Student: The target is an archaeal DUF2175 domain-containing protein: MSTRWSCAICSRQIAWSELFTFYSKGAVHFTCFKETTISKDKSDEVKVLLDALEHELKMIVAYKGYITMVKNDDAKRLLEENEKDAEKHAALLTKLIDRHVMQG

The starting minibinder is: QKFKLDFEKYGPLAWRPPLADIIQYLQKLAEQGVSEEKIEKYLEKLMEMFDKDSEELEKRIEENPEEVFEELEKLVNQ

Co-folded model of the target and the binder:
């Protein structure tokens, strides 16, 4: 199932099962964002930040799945809170990379 | 002219299917000439509702989106 977002780099529609984030130019596939970021900054520090971002995005997708599999209300609420945390982490990591690499 | 969403502040809303639909609606309002200030007020209220109980907000939007839009409009016009 597809989102309503088109990738700001490749222009293809983004699916909910794909890894994606949001930066100053709009929604973007993680792979497109990573490739463009690395082309501009090859430092090990940027690669670490991209790796951390990838892990957060994978957790977002995982929590969305886990929440559909769990019946206990308290467990479901905790998983939803964990997803919100991963979304906050992804947004902050994307913002940091965007400010220092993509907008620089 | 196109509305530019501050994804640093409001991007997390867009990872949820029902909220993504609302974000698209706000983008249409901006294209129709609704001020950036008013759009920002809508986004701030959505973010507050989302932070309070994101699952409840998603359910409300899925079940009766008009009710949520009416509530947003009342809150923004206060």
């Amino acid at each position: 199932m597809s989102t309503r977002w088109s990738c700001a780099i490749c222009s293809r529609q983004i699916a909910w099962s794909e890894l994606f984030t949001f930066y100053s130019k709009g929604a973007v596939h993680f792979t497109c964002f990573k490739e463009t970021t690395i082309s501009k900054d090859k430092s090990d520090e940027v690669k670490v930040l991209l790796d951390a971002l990838e892990h957060e995005l994978k957790m977002i997708v995982a929590y969305k799945g886990y929440i559909t599999m769990v019946k206990n209300d308290d467990a479901k609420r905790l998983l939803e809170e964990n997803e919100k945390d991963a979304e906050k982490h992804a947004a902050l990591l994307t913002k940091l990379i965007d400010r220092h690499v993509m907008q620089g | 002219q196109k509305f530019k969403l501050d994804f640093e502040k409001y991007g997390p809303l867009a990872w949820r299917p029902p909220l993504a639909d609302i974000i698209q609606y706000l983008q249409k309002l901006a294209e129709q000439g609704v001020s950036e200030e008013k759009i920002e007020k809508y986004l701030e209220k959505l973010m507050e509702m989302f932070d309070k109980d994101s699952e409840e907000l998603e359910k409300r939007i899925e079940e009766n989106p008009e009710e949520v839009f009416e509530e947003l409009e009342k809150l923004v016009n206060q």

All structures and binding outcomes here are computed predictions, not laboratory measurements.

What does the binder edit P17->S do?

Tutor: P17 is in helix 2, with unknown contacts because the starting design has no reliable placement on the target. Predicted binding is essentially unchanged. The placement stays uncertain, and proline is retained.

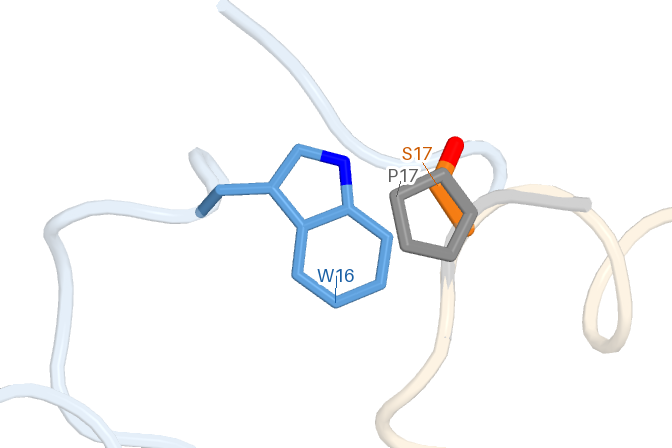
P17->S near target W16, with the old side chain gray, the new one orange and target residues blue. Dashes in these pictures mark polar contacts in a single prediction; the description keeps to bonds found in a majority of the models.

Student: What about Q24->F?

Tutor: Q24, also in helix 2, likewise has no assignable partner. This mutant comes out ahead in the prediction and becomes the parent sequence. The binder now adopts a defined position with F24 against target R4, perhaps because a flat ring suits arginine's broad surface.

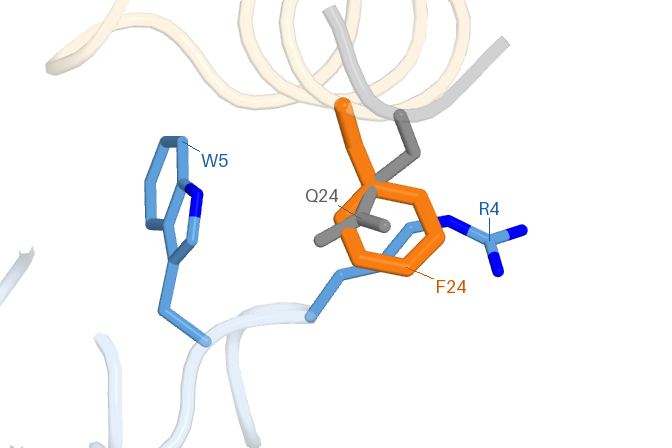
Q24->F beside target R4 and W5.

Student: And W15->V?

Tutor: W15, in helix 1, nestles among target F20, T21, F22, L57, I60, E87 and A90, hydrogen bonding to F20's backbone. Valine is predicted to diminish binding sharply. No dependable pose remains, probably because such a short side chain cannot fill this largely hydrophobic pocket.

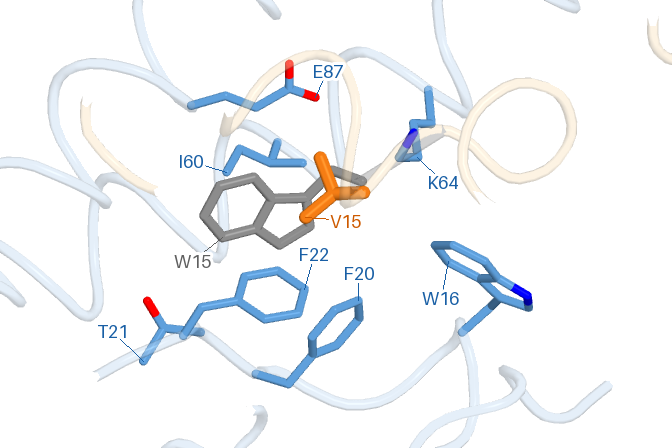
W15->V overlaid on the parent's pose, among target F20, F22 and I60.

Student: How does A20->Y fare?

Tutor: A20, in helix 2, rests against target W5 and W16. The mutant falls far behind in the prediction. Its placement is unresolved; tyrosine may be too bulky for a space that fits a methyl group.

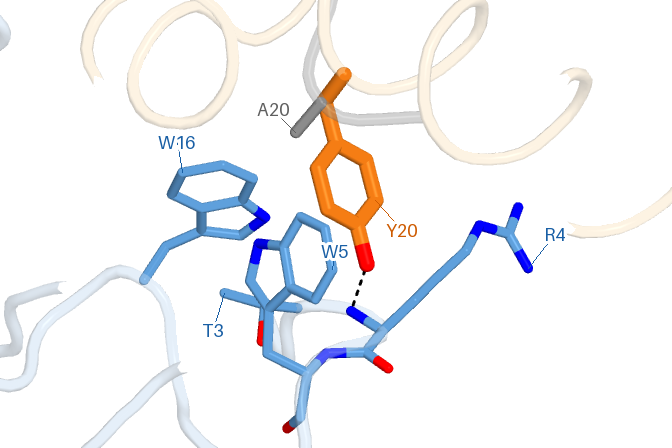
A20->Y beside target W5 and W16.

Student: What happens with W15->Y?

Tutor: This again replaces the tryptophan in the target pocket around F20. The prediction is about level, so W15 stays. Tyrosine keeps most of the packing and the bond to target F20's backbone, and adds a hydrogen bond to T21. A large ring with a hydrogen bond donor seems to be what matters.

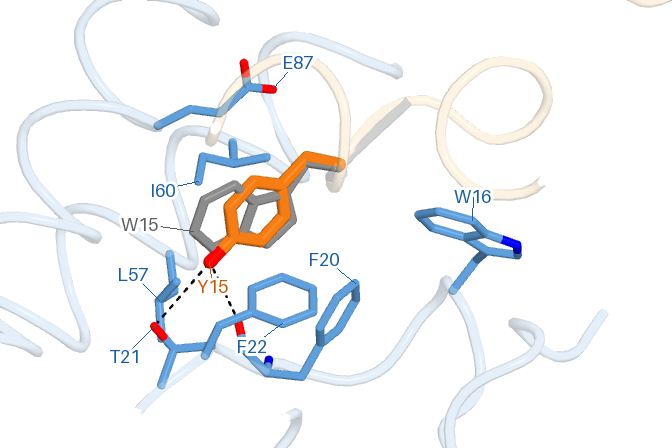
W15->Y among target F20, T21, F22 and L57.

Student: And A14->V + W15->Y?

Tutor: A14, next to the pocket-filling W15, touches target W5 and F22. Predicted binding holds steady, and the parent sequence stands. V14 keeps both partners, Y15 still bonds to target F20, and binder Q27 gains a hydrogen bond to target W5. Position 14 apparently tolerates some extra bulk.

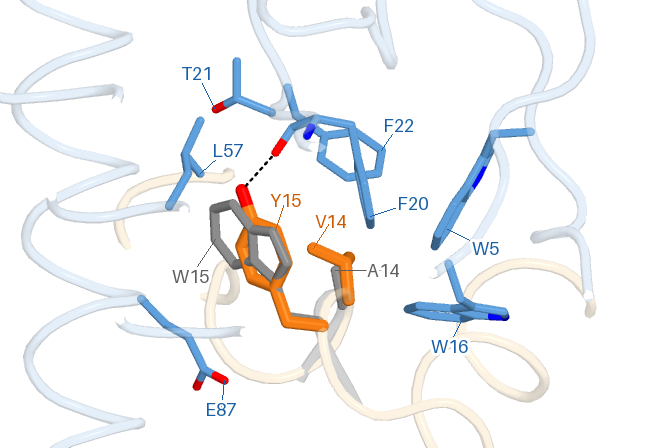
A14->V + W15->Y with target W5, F20 and F22.

Student: What does F24->E do?

Tutor: F24 lies against target R4. Glutamate is predicted to diminish binding greatly, leaving no settled pose. Although it could pair with arginine, this position appears to prefer a ring to either glutamate or glutamine.

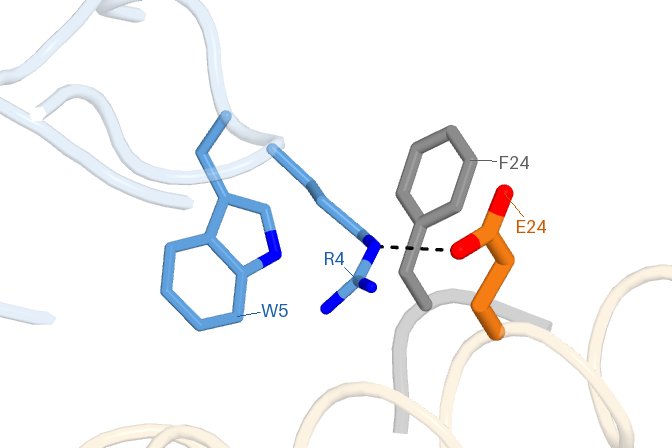
F24->E near target R4 and W5.

Student: How about A20->V?

Tutor: The alanine contacts target W5 and W16. Valine comes out behind in the prediction, with uncertain docking. Even a modest branched side chain may crowd those tryptophans.

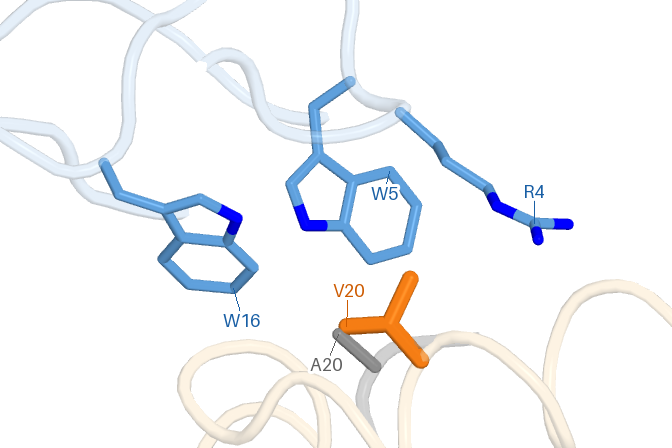
A20->V beside target W5 and W16.

Student: And L19->F + A20->G?

Tutor: In helix 2, L19 has no consistent target partner, while A20 meets the same tryptophans. The pair is predicted to diminish binding, and the pose becomes unreliable. Glycine may sacrifice packing and loosen the helix, but the phenylalanine could also be responsible.

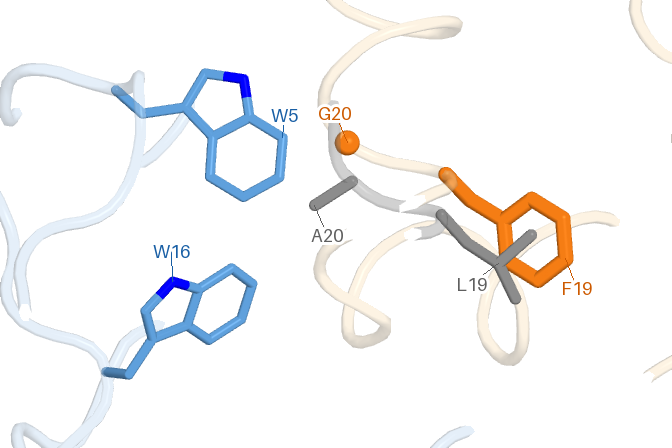
L19->F + A20->G with target W5 and W16.

Student: What about F7->Y + P17->S?

Tutor: F7, in helix 1, touches target F22, and P17 now leans on target W16. This mutant comes out behind in the prediction and lacks a clear placement. Losing proline's packing might matter now that there is a defined interface, though neither edit is isolated here.

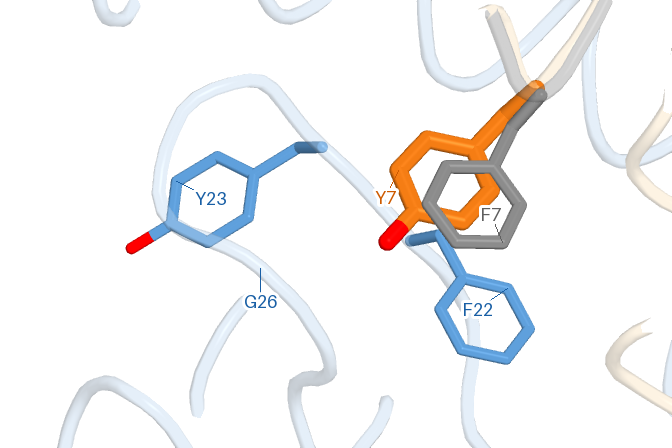
F7->Y near target F22, Y23 and G26.

Student: And F7->Y + A20->R?

Tutor: F7 meets target F22, and A20 meets target W5 and W16. The prediction puts this mutant far behind, without a trustworthy pose. Crowding by arginine would fit the other enlargements at position 20, although tyrosine's share is unknown.

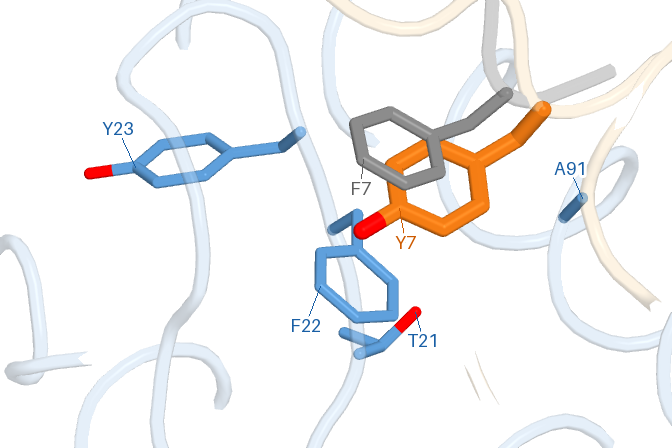
F7->Y overlaid on the parent's pose, near target F22 and Y23.

Student: How does P17->Y + D21->Y do?

Tutor: P17 contacts target W16, while D21, on the same helix, forms a salt bridge with target R4. These edits are predicted to diminish binding severely. The binder cannot be placed reliably, plausibly because the charge pair disappears and two large rings need room.

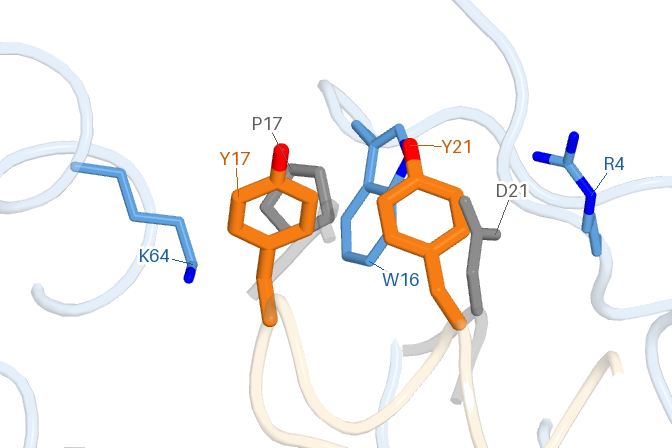
P17->Y + D21->Y with target R4, W16 and K64.

Student: What about K2->R + D21->F?

Tutor: K2 sits in a loop without a lasting target contact, and D21 pairs with target R4. The mutant comes out behind in the prediction, its pose unresolved. Both mutants lacking D21 suffer, suggesting that the salt bridge matters, but each carries another edit.

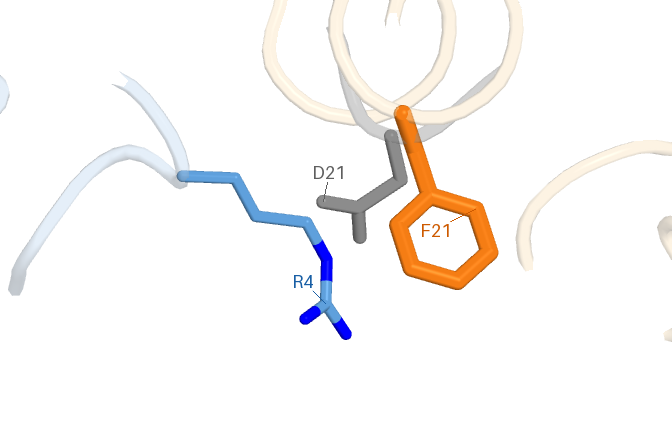
D21->F beside target R4.

Student: And F7->Y + E55->F?

Tutor: F7 touches target F22, while E55, in helix 4, sits near the similarly negative target E80. The pair is predicted to boost binding, and this mutant becomes the parent sequence. Y7 contacts target F22 and Y23. F55 lies against target D73, K76 and R77, and its backbone hydrogen bonds to E80.

Elsewhere, binder D53 gains a salt bridge with target R77, binder D21 loses its packing against target R4, and binder E58 ends up near target E80. Trading repulsion for packing at position 55 is a plausible explanation, but neither edit can take sole credit.

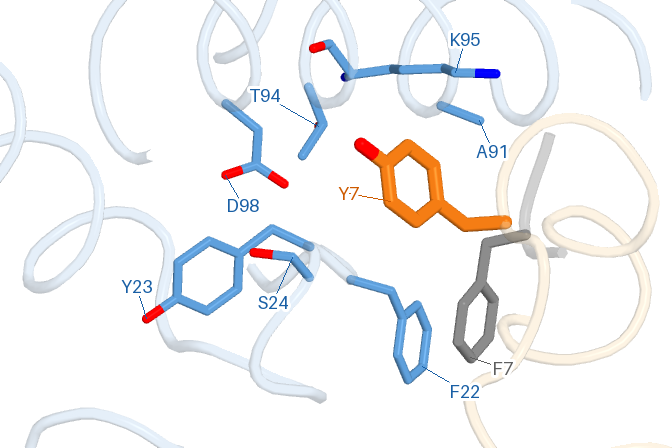
F7->Y among target F22, Y23 and K95.

Student: What does A14->G + E58->N do?

Tutor: A14 rests on target W5 and F22, and E58 is that helix 4 acid near target E80. This mutant comes out far ahead in the prediction and takes over as the parent sequence. G14 makes a backbone hydrogen bond to target W5, while N58 only grazes target E80.

Binder Y7 shifts from target Y23 to W5. Binder E8 leaves target L92 and K95 for a salt bridge with R99, near the negative D98. Glycine may let the backbone approach more closely while asparagine relieves repulsion, though their effects cannot be separated.

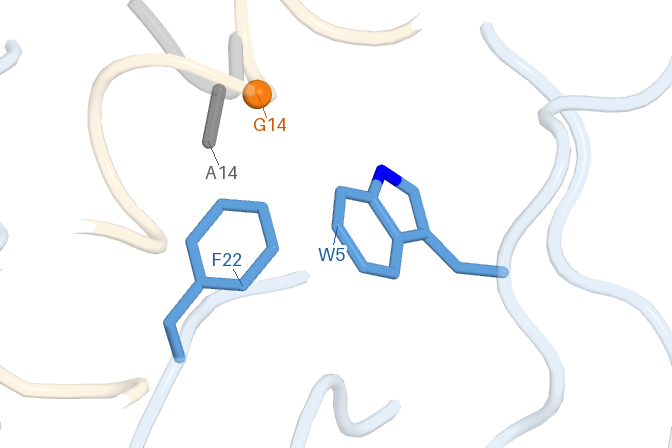
A14->G beside target W5 and F22.

Student: And E8->Q + E31->D?

Tutor: E8, in helix 1, touches target Y23 and pairs with R99 near D98. E31, in helix 2, has no regular target partner. The mutant is predicted to diminish binding substantially. Q8 contacts target S24 and K95 and hydrogen bonds to D98, while binder S54 loses its hydrogen bond to target K84. The missing salt bridge is a likely cause, but aspartate could also weaken helix 2.

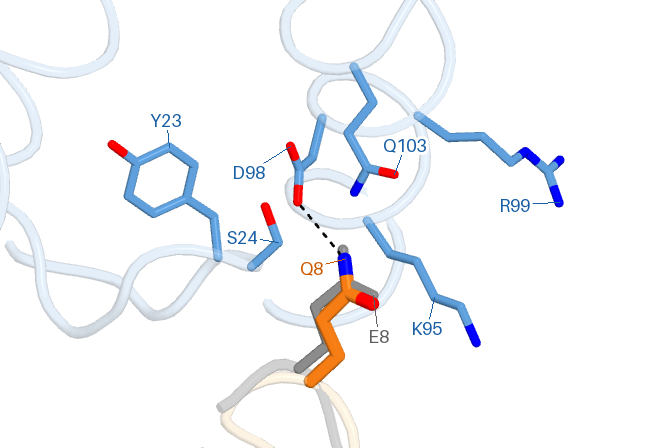
E8->Q among target S24, K95, D98 and R99.

Student: Which design is best overall?

Tutor: The one carrying F7->Y + A14->G + Q24->F + E55->F + E58->N comes out far ahead of the start in the prediction, with a confidently modelled interface: QKFKLDYEKYGPLGWRPPLADIIFYLQKLAEQGVSEEKIEKYLEKLMEMFDKDSFELNKRIEENPEEVFEELEKLVNQ

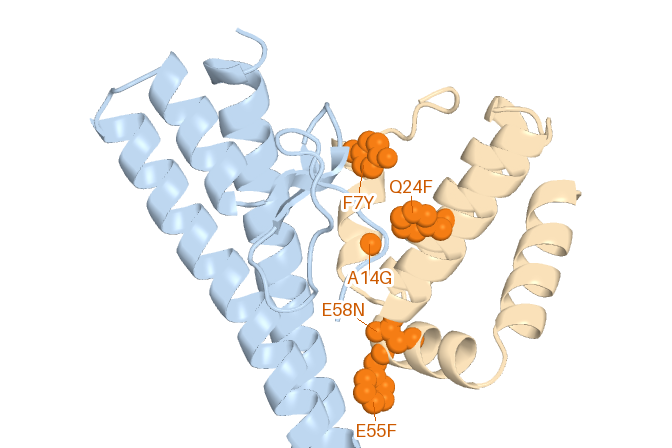
The final complex, with the target pale blue, the binder pale orange and side chains differing from the start as orange spheres.

Student: So what does this target want from a binder?

Tutor: The predictions favor tryptophan or tyrosine at binder position 15, filling the target pocket around F20, L57 and I60. They prefer alanine at 20 and an aromatic ring at 24, against target R4.

Less certainly, since the evidence comes from paired edits, they favor proline at 17 against target W16, and acids at 21 and 8 facing target R4 and R99. The same caution applies to tyrosine at 7 and glycine at 14 beside target W5, and to phenylalanine at 55 and neutral asparagine at 58 near target E80.

They argue against a small side chain at 15, extra bulk at 20, glutamate at 24, removing the acids that pair with target arginines, and placing helix 4 acids beside target E80.